A proline in a surface loop was the most distinctive residue of the site examined on the target, a transcriptional regulator of the HxlR family. The site also took in strands bearing threonine, valine and alanine, and the start of a helix carrying an aspartate. The binder was a helical minibinder of 65 residues. Every structure and every effect on binding described here came from computation rather than experiment.

Target sequence: MPVQSSDDLEHIRSVLDELTGKWSLLVLNALCDGPARFNALKRINKGVSQKALTQCLRRLEASGLITRTVVSTSPVAVVYAVSDLGASLEPHLKGLLQWSLDHRQQVAEARETFMNGGAARQFADAENHPPGSDGRSGPSGS

Starting binder sequence: SRRERRRRARRVLPDRMRRWRRRMARARRRLRELGLSPAGIAAVLRSLRRHFERAASPLLSILDD

Backbone model:
Amino acid sequence: MPVQSSDDLEHIRSVLDELTGKWSLLVLNALCDGPARFNALKRINKGVSQKALTQCLRRLEASGLITRTVVSTSPVAVVYAVSDLGASLEPHLKGLLQWSLDHRQQVAEARETFMNGGAARQFADAENHPPGSDGRSGPSGS
Amino acid sequence: SRRERRRRARRVLPDRMRRWRRRMARARRRLRELGLSPAGIAAVLRSLRRHFERAASPLLSILDD
């Protein structure tokens, strides 16, 4: 088993901080599938703003996880690609994505059960705190 | 130790080279699908090779000794 010193944990945290951006792992995953231009990355990652994607790509490039290459100057064209270092994350990243797909329903069901349990707790609170004390009604149903 | 570092380098570098070569082949295929000119493809592959060579330089230096 690897040593789990405080230095090891700080090293791990430092690396993970580079990957914790909202879009970082998804952008890196897209580039693991092949080089891409900015607009293709934006289309793959629906909902990302141009500013957020620009900042994400700069962070990934600064961390050595991707490369940015100007391939034409008239007109300007830029291609992003995963580096050797970034590619070493690919099996771990793909594993996490696959886990997410495989367990999507189990996670959704757990959330539904939790939210239903919260509704039951609201009913219990309403019975212990009769309506009219603060003007709020209990939850609907049951 | 230096001896342990050389043993590790001999074990790790061949696998890393094989994975890198596969990634370069995949990248070349994808770049052709993107419609880049041969010069544009070469530019991207040079950038990827340079980055790989910088990362691999310590291992290569150990093995050259």
């Amino acid at each position: 088993m690897p040593v789990q010193s405080s230095d090891d944990l700080e090293h791990i945290r430092s690396v993970l901080d580079e990957l914790t951006g909202k879009w970082s792992l998804l952008v890196l995953n897209a580039l693991c599938d092949g080089p891409a231009r900015f607009n293709a990355l934006k289309r793959i990652n629906k909902g990302v703003s141009q500013k957020a994607l620009t900042q994400c790509l700069r962070r990934l490039e600064a961390s050595g996880l991707i490369t940015r290459t100007v391939v034409s100057t008239s007109p300007v064209a830029v291609v992003y690609a995963v580096s050797d270092l970034g590619a070493s994350l690919e099996p771990h990243l793909k594993g996490l994505l696959q886990w997410s797909l495989d367990h999507r329903q189990q996670v959704a069901e757990a959330r539904e059960t939790f939210m239903n349990g919260g509704a039951a707790r609201q009913f219990a609170d309403a019975e212990n705190h009769p309506p009219g004390s603060d003007g709020r009604s209990g939850p609907s149903g049951s | 130790s230096r001896r342990e570092r050389r043993r590790r380098a001999r074990r790790v570098l061949p696998d890393r080279m094989r994975r890198w070569r596969r990634r370069m082949a995949r990248a070349r295929r994808r770049l052709r699908e993107l419609g880049l000119s041969p010069a544009g493809i070469a530019a991207v592959l040079r950038s990827l090779r340079r980055h790989f060579e910088r990362a691999a330089s310590p291992l290569l230096s150990i093995l050259d000794d």

At the outset, A27, R30 and L31 in the binder's first helix gathered around target P35, while binder R16 and R23 formed salt bridges with target D84. L36 in the binder's loop, with V44, L48 and H51 in its second helix, covered the target's strands. Each variant was made from, and compared with, the best design so far, termed the reference. Replacements always refer to the binder.

## Variant 1: A27N+R32I

With A27N+R32I, the modelled complex seemed more tightly bound than the starting one. In the first helix, asparagine kept the contact that alanine had made with target P35, while position 32 had no lasting contact before or after. Nearby, binder R30 gained a hydrogen bond to the backbone of target D33. This bond may have contributed, although neither replacement could be credited alone. The variant became the reference.

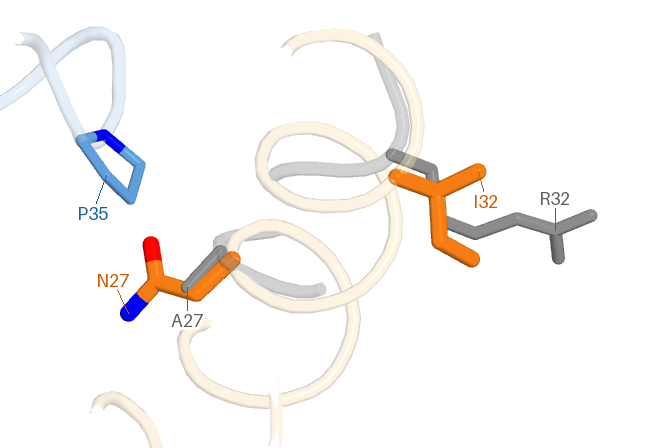
A27N+R32I is shown with target P35, with old side chains in gray, new ones in orange and target residues in blue. Throughout, dashed lines are the polar contacts of just the one model drawn; a bond that most other predictions lack is treated as absent in the text.

## Variant 2: R30W+L48W

With R30W+L48W in place, predicted binding fell sharply. Binder W30 lay against target P35, A36 and V79 but lacked the arginine's bond to the D33 backbone. In the second helix, L48 had rested on target T67 and A81, whereas W48 met P35 and A81 and hydrogen-bonded to T67. Meanwhile, binder L31 lost target P35, and binder L36 and V44 lost target V79. The bulky rings may therefore have made their contacts by displacing well-fitted neighbours. Neither was kept.

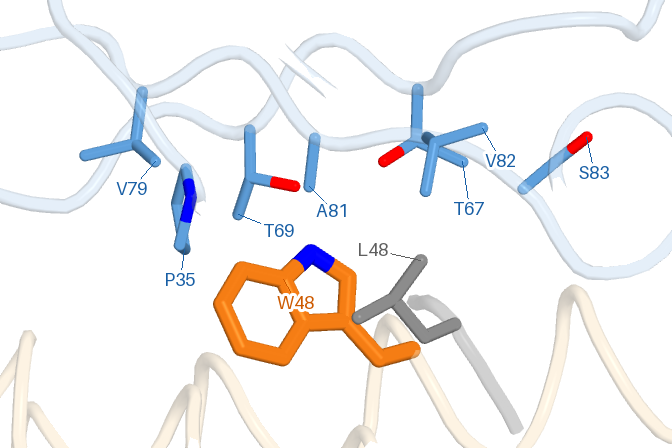
L48W is shown with target P35, T67, T69, V79, A81, V82 and S83.

## Variant 3: W20H+L34M+H51A

Under the W20H+L34M+H51A variant, interaction with the target was predicted to be favoured. In the first helix, W20 had only grazed target D84, whereas histidine sat against it and formed a hydrogen bond. L34 had been similarly marginal, but the longer, flexible methionine settled against target P35, A36, R37 and V79. In the second helix, A51 gave up most of the histidine's contact with target T67 and S83.

Elsewhere, binder S47 gained a hydrogen bond to target T69, and binder R16 lost its salt bridge to target D84. The new contacts plausibly outweighed the losses, though their individual shares were unresolved. All three replacements entered the reference.

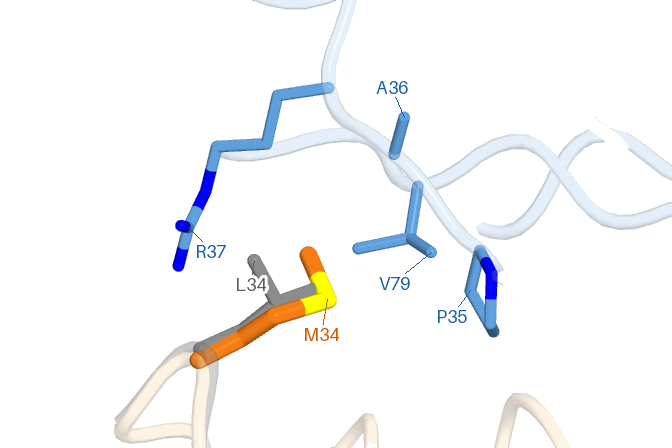
L34M is shown with target P35, A36, R37 and V79.

## Variant 4: G40E

Per the model, binding after G40E moved neither up nor down appreciably relative to the reference. Glutamate, in the second helix, leaned on target V71, which glycine had scarcely reached, but binder L36 lost contact with target V79. Gain and loss may have cancelled, and G40 was retained.

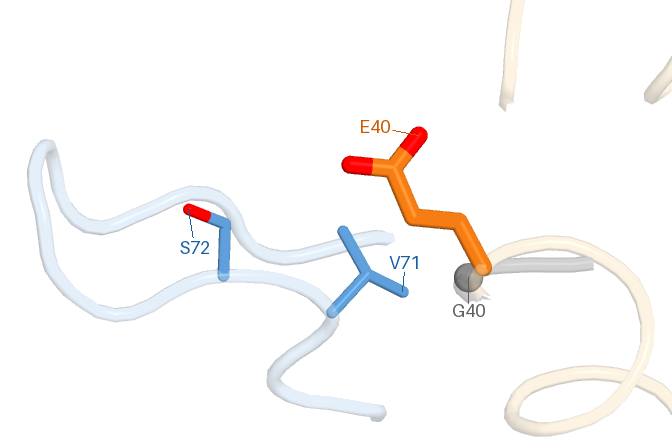
G40E is shown with target V71 and S72.

## Variant 5: L31Q

Predicted binding after L31Q was far worse than that of the reference. The leucine had pressed against target P35 from the first helix; with glutamine, the binder could not be placed reliably, so its contacts were unknown. A polar amide is a poor partner for the nonpolar ring of proline, and this lone replacement suggested that the hydrophobic character of binder L31 mattered, whether to the interface or to the binder's own fold. Leucine stayed.

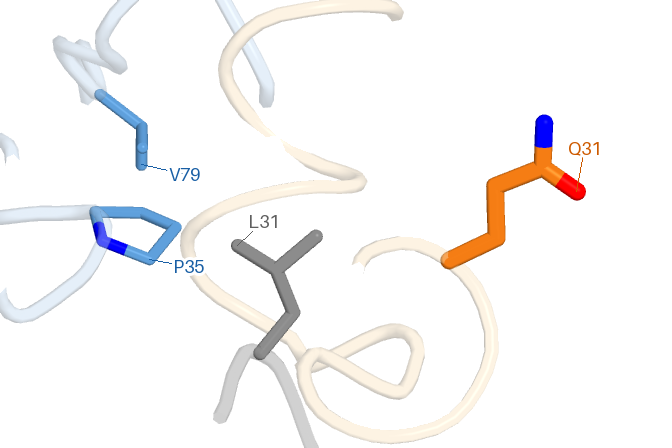
L31Q is superimposed on the earlier design's pose, with target P35 and V79.

## Variant 6: A55Y

With A55Y, the modelled complex seemed more tightly bound. Alanine, in the second helix, had made no persistent contact, whereas tyrosine reached D84 and L85 at the start of the target's helix. As the only replacement, it could be credited with the gain, probably because its ring covered surface beyond the reach of a methyl group without costing other contacts. This variant became the reference.

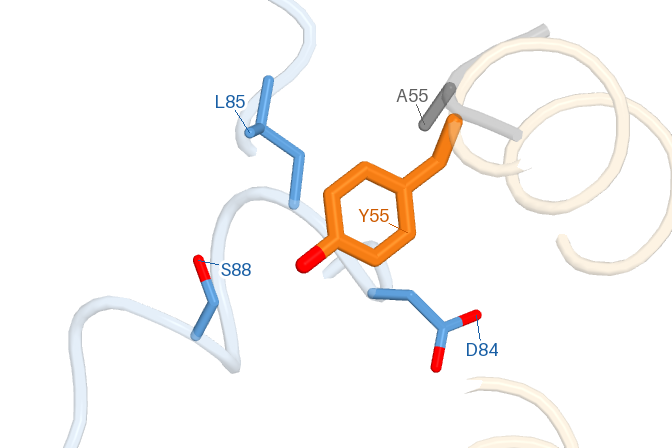
A55Y is shown with target D84, L85 and S88.

## Variant 7: R19M+A51V

With R19M+A51V in place, computed binding fell. Position 19, in the first helix, only brushed target D84 as either residue. Binder V51 rested on target T67, which alanine had hardly met, and binder R23 drew against target D84. These added contacts did not explain the decline. Removing a positive charge near the aspartate was one possible cause, but it was not tested alone. The reference was unchanged.

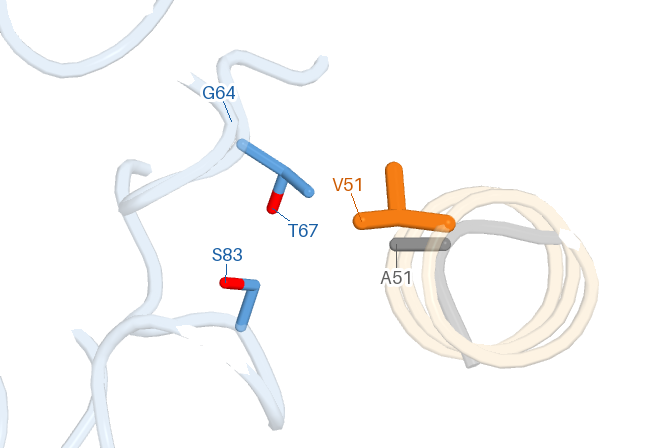
A51V is shown with target G64, T67 and S83.

## Variant 8: R19K+F52I

Under the R19K+F52I variant, interaction with the target was predicted to be disfavoured. Lysine preserved the charge at binder position 19 but lost the arginine's faint contact with target D84. In the second helix, isoleucine lay against that aspartate, as phenylalanine had. A smaller, branched side chain may have covered it less well than a flat ring, although the contacts offered little to decide the matter. Both replacements were dropped.

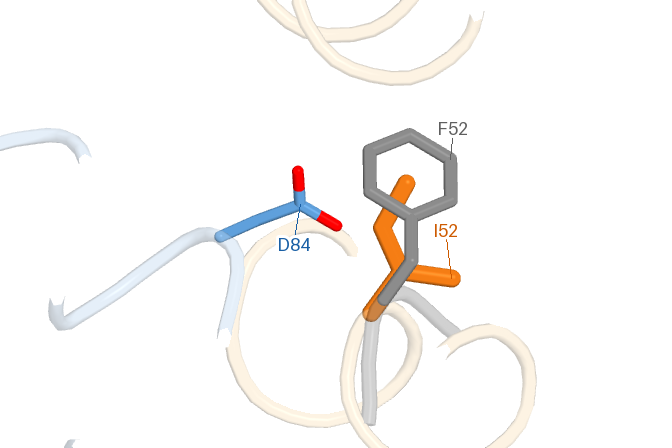
F52I is shown with target D84.

## Variant 9: L31V+L36F+L48D

Per the model, binding after L31V+L36F+L48D moved steeply downward, and no dependable arrangement of the complex emerged. In the reference, binder L31 had met target P35, binder L36 had met target V71 and V79, and binder L48 had met target T67 and A81. The variant shortened the first leucine, enlarged the second and put a charge in place of the third. Any of these could have disturbed the largely nonpolar fit, and none was carried forward.

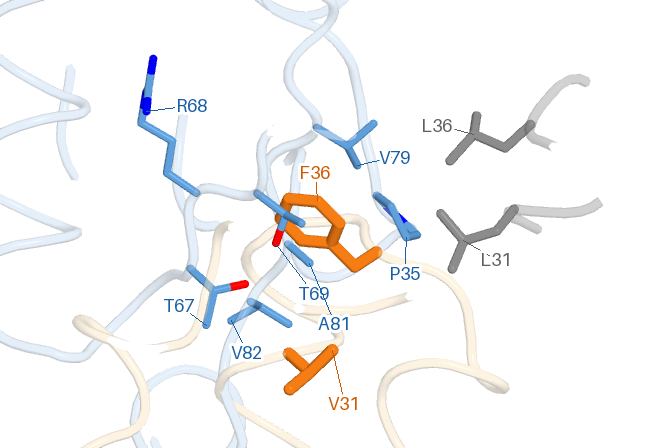
L31V and L36F are superimposed on the earlier design's pose, with target P35, T67, R68, T69, V79, A81 and V82.

## Variant 10: S47N

Predicted binding after S47N was roughly on par with that of the reference. Asparagine, in the second helix, kept the serine's hydrogen bond to target T69, added one to the backbone of R68 and touched T67. Polar groups must shed water to form such bonds, which may explain why the extra contacts brought no evident benefit. Serine was retained.

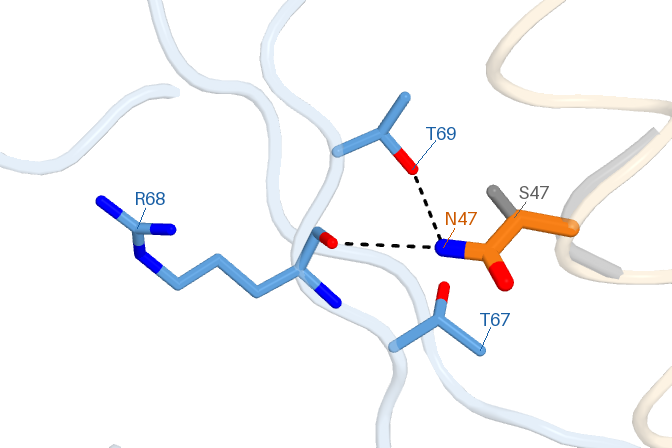
S47N is shown with target T67, R68 and T69.

## Variant 11: S47Y+L48G+Y55F

With S47Y+L48G+Y55F, the modelled complex seemed much more loosely bound. Binder Y47 lost the hydrogen bond to target T69 and merely skimmed the strand, while binder G48 surrendered the leucine's contacts with target T67 and A81. Binder F55, by contrast, still met target D84 and L85 and also reached S88. The damage thus more probably arose at positions 47 and 48, where glycine may also have destabilised the second helix. The variant was discarded.

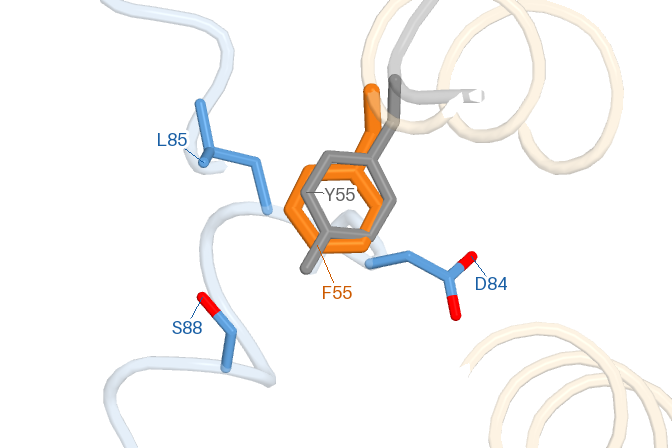
Y55F is shown with target D84, L85 and S88.

## Variant 12: L31Y+Y55K

With L31Y+Y55K in place, predicted binding fell sharply, and the binder's position on the target became uncertain. Tyrosine may have been too large or polar for the leucine's place beside target P35, while lysine removed the ring that had covered target D84 and L85. The result resembled that of L31Q, although here the two effects could not be separated. The reference stood.

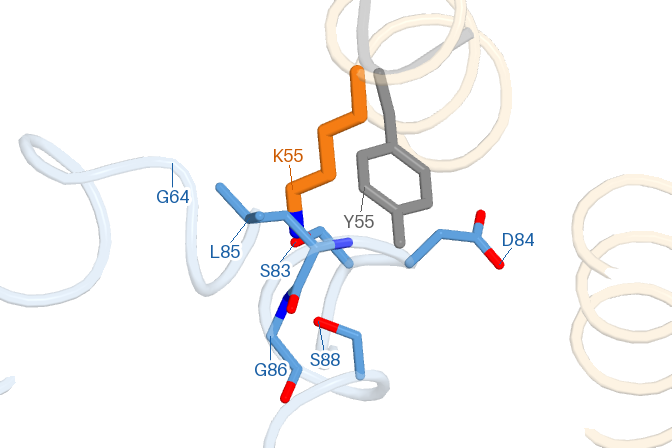
Y55K is superimposed on the earlier design's pose, with target G64, S83, D84, L85, G86 and S88.

## Variant 13: N27Y+R46E+S47N

Under the N27Y+R46E+S47N variant, interaction with the target was predicted to be essentially unaffected. Binder Y27 extended the asparagine's contact with target P35 to G34, A81 and V82. In the second helix, position 46 had no lasting contact with either charge, and N47 again engaged target T67, R68 and T69. Binder R23 also drew against target D84. The broader interface yielded no net advantage, for reasons the contacts did not reveal, and nothing was adopted.

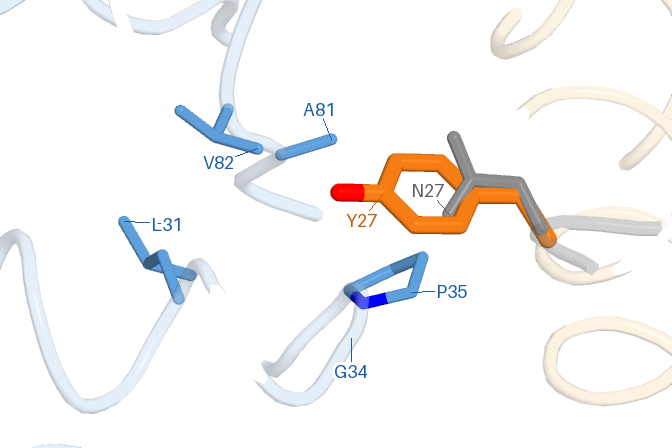
N27Y is shown with the target's L31, G34, P35, A81 and V82.

## Variant 14: R23K+Y55R

Per the model, binding after R23K+Y55R moved downward relative to the reference. In the first helix, R23 had formed a salt bridge with target D84 and touched A87; lysine turned instead to target E90 and the backbone of C32. Binder R55 kept the tyrosine's contacts and made its own salt bridge with target D84, but binder H20 lost hold of that aspartate, and binder S47 lost its bond to target T69. The new charge pairs apparently did not compensate for the disrupted network, and the variant was set aside.

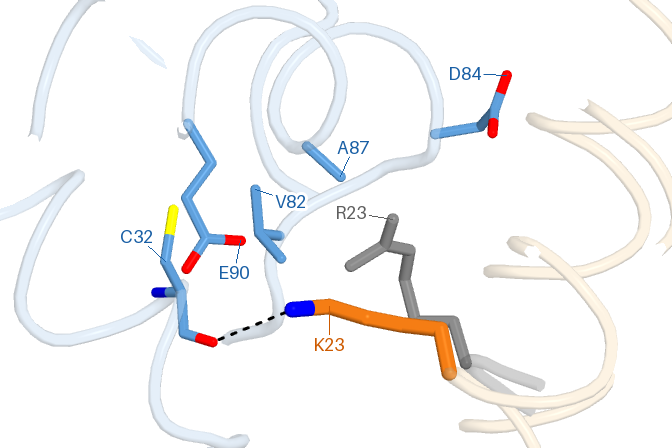
R23K is shown with target C32, V82, D84, A87 and E90.

## Variant 15: L31F+F52R

Predicted binding after L31F+F52R was worse than that of the reference. Both positions kept their partners, target P35 and D84 respectively. Binder R30 gained contact with target G34 and a hydrogen bond to the P35 backbone, whereas binder H20 no longer lay closely against target D84. Binder R52 formed no salt bridge with the aspartate, so an aromatic ring may have been given up for little return; the bulkier F31 could also have fitted less well. Neither was kept.

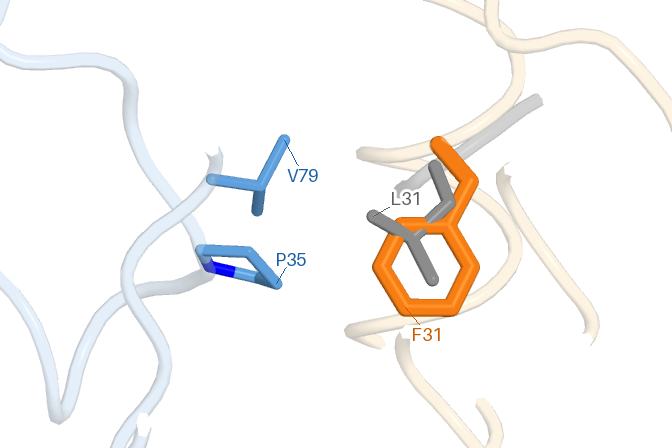
L31F is shown with target P35 and V79.

## Variant 16: R30I

With R30I, the modelled complex seemed about as tightly bound as before. Isoleucine maintained contact with target P35 but could not supply the hydrogen bond to the D33 backbone. Binder R26, one helical turn away, took over that bond and rested against target D33, which probably offset the loss. R30 was retained.

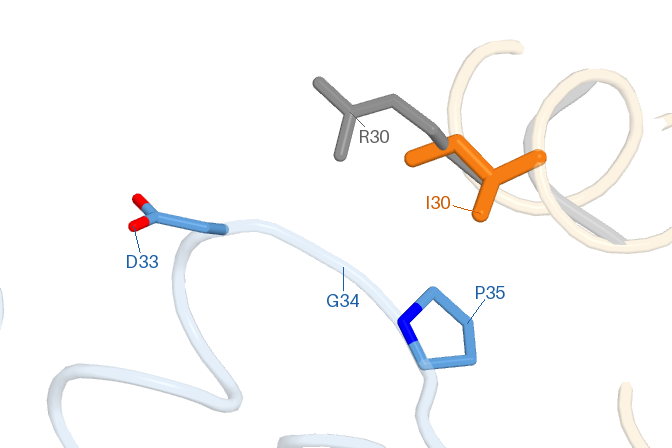
R30I is shown with target D33, G34 and P35.

## The final design and the preferences of the site

The best design overall was variant 6, which carried W20H+A27N+R32I+L34M+H51A+A55Y and was predicted to bind far better than the starting binder.

Final binder sequence: SRRERRRRARRVLPDRMRRHRRRMARNRRRLIEMGLSPAGIAAVLRSLRRAFERYASPLLSILDD

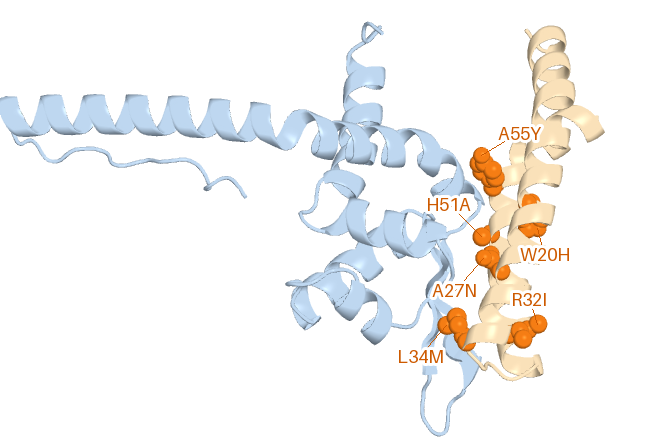
The whole final complex is shown with the target in pale blue, the binder in pale orange and the side chains that differ from the start as orange spheres.

The predictions favoured medium-sized nonpolar side chains over the target's proline loop and strands: binder L31 against target P35, binder M34 reaching from that loop to target V79, and binder L36, V44 and L48 along the strands. Around target D84, they favoured a hydrogen bond from binder H20, a salt bridge from binder R23 and aromatic rings at binder positions 52 and 55. Of these preferences, only those for L31 and Y55 were isolated by single replacements. Binder position 47 accepted serine or asparagine as a partner for target T69, and binder positions 27, 30 and 40 allowed some variation without gain.

The predictions argued against glutamine at binder position 31 and, with less certainty about the individual cause, against combinations that put tryptophan, aspartate or glycine at position 48 or exchanged the rings at 52 and 55 for smaller or charged side chains. In general, they favoured extending side chains toward uncovered target surface only where the existing nonpolar fit was preserved, and even then added contacts did not guarantee a gain.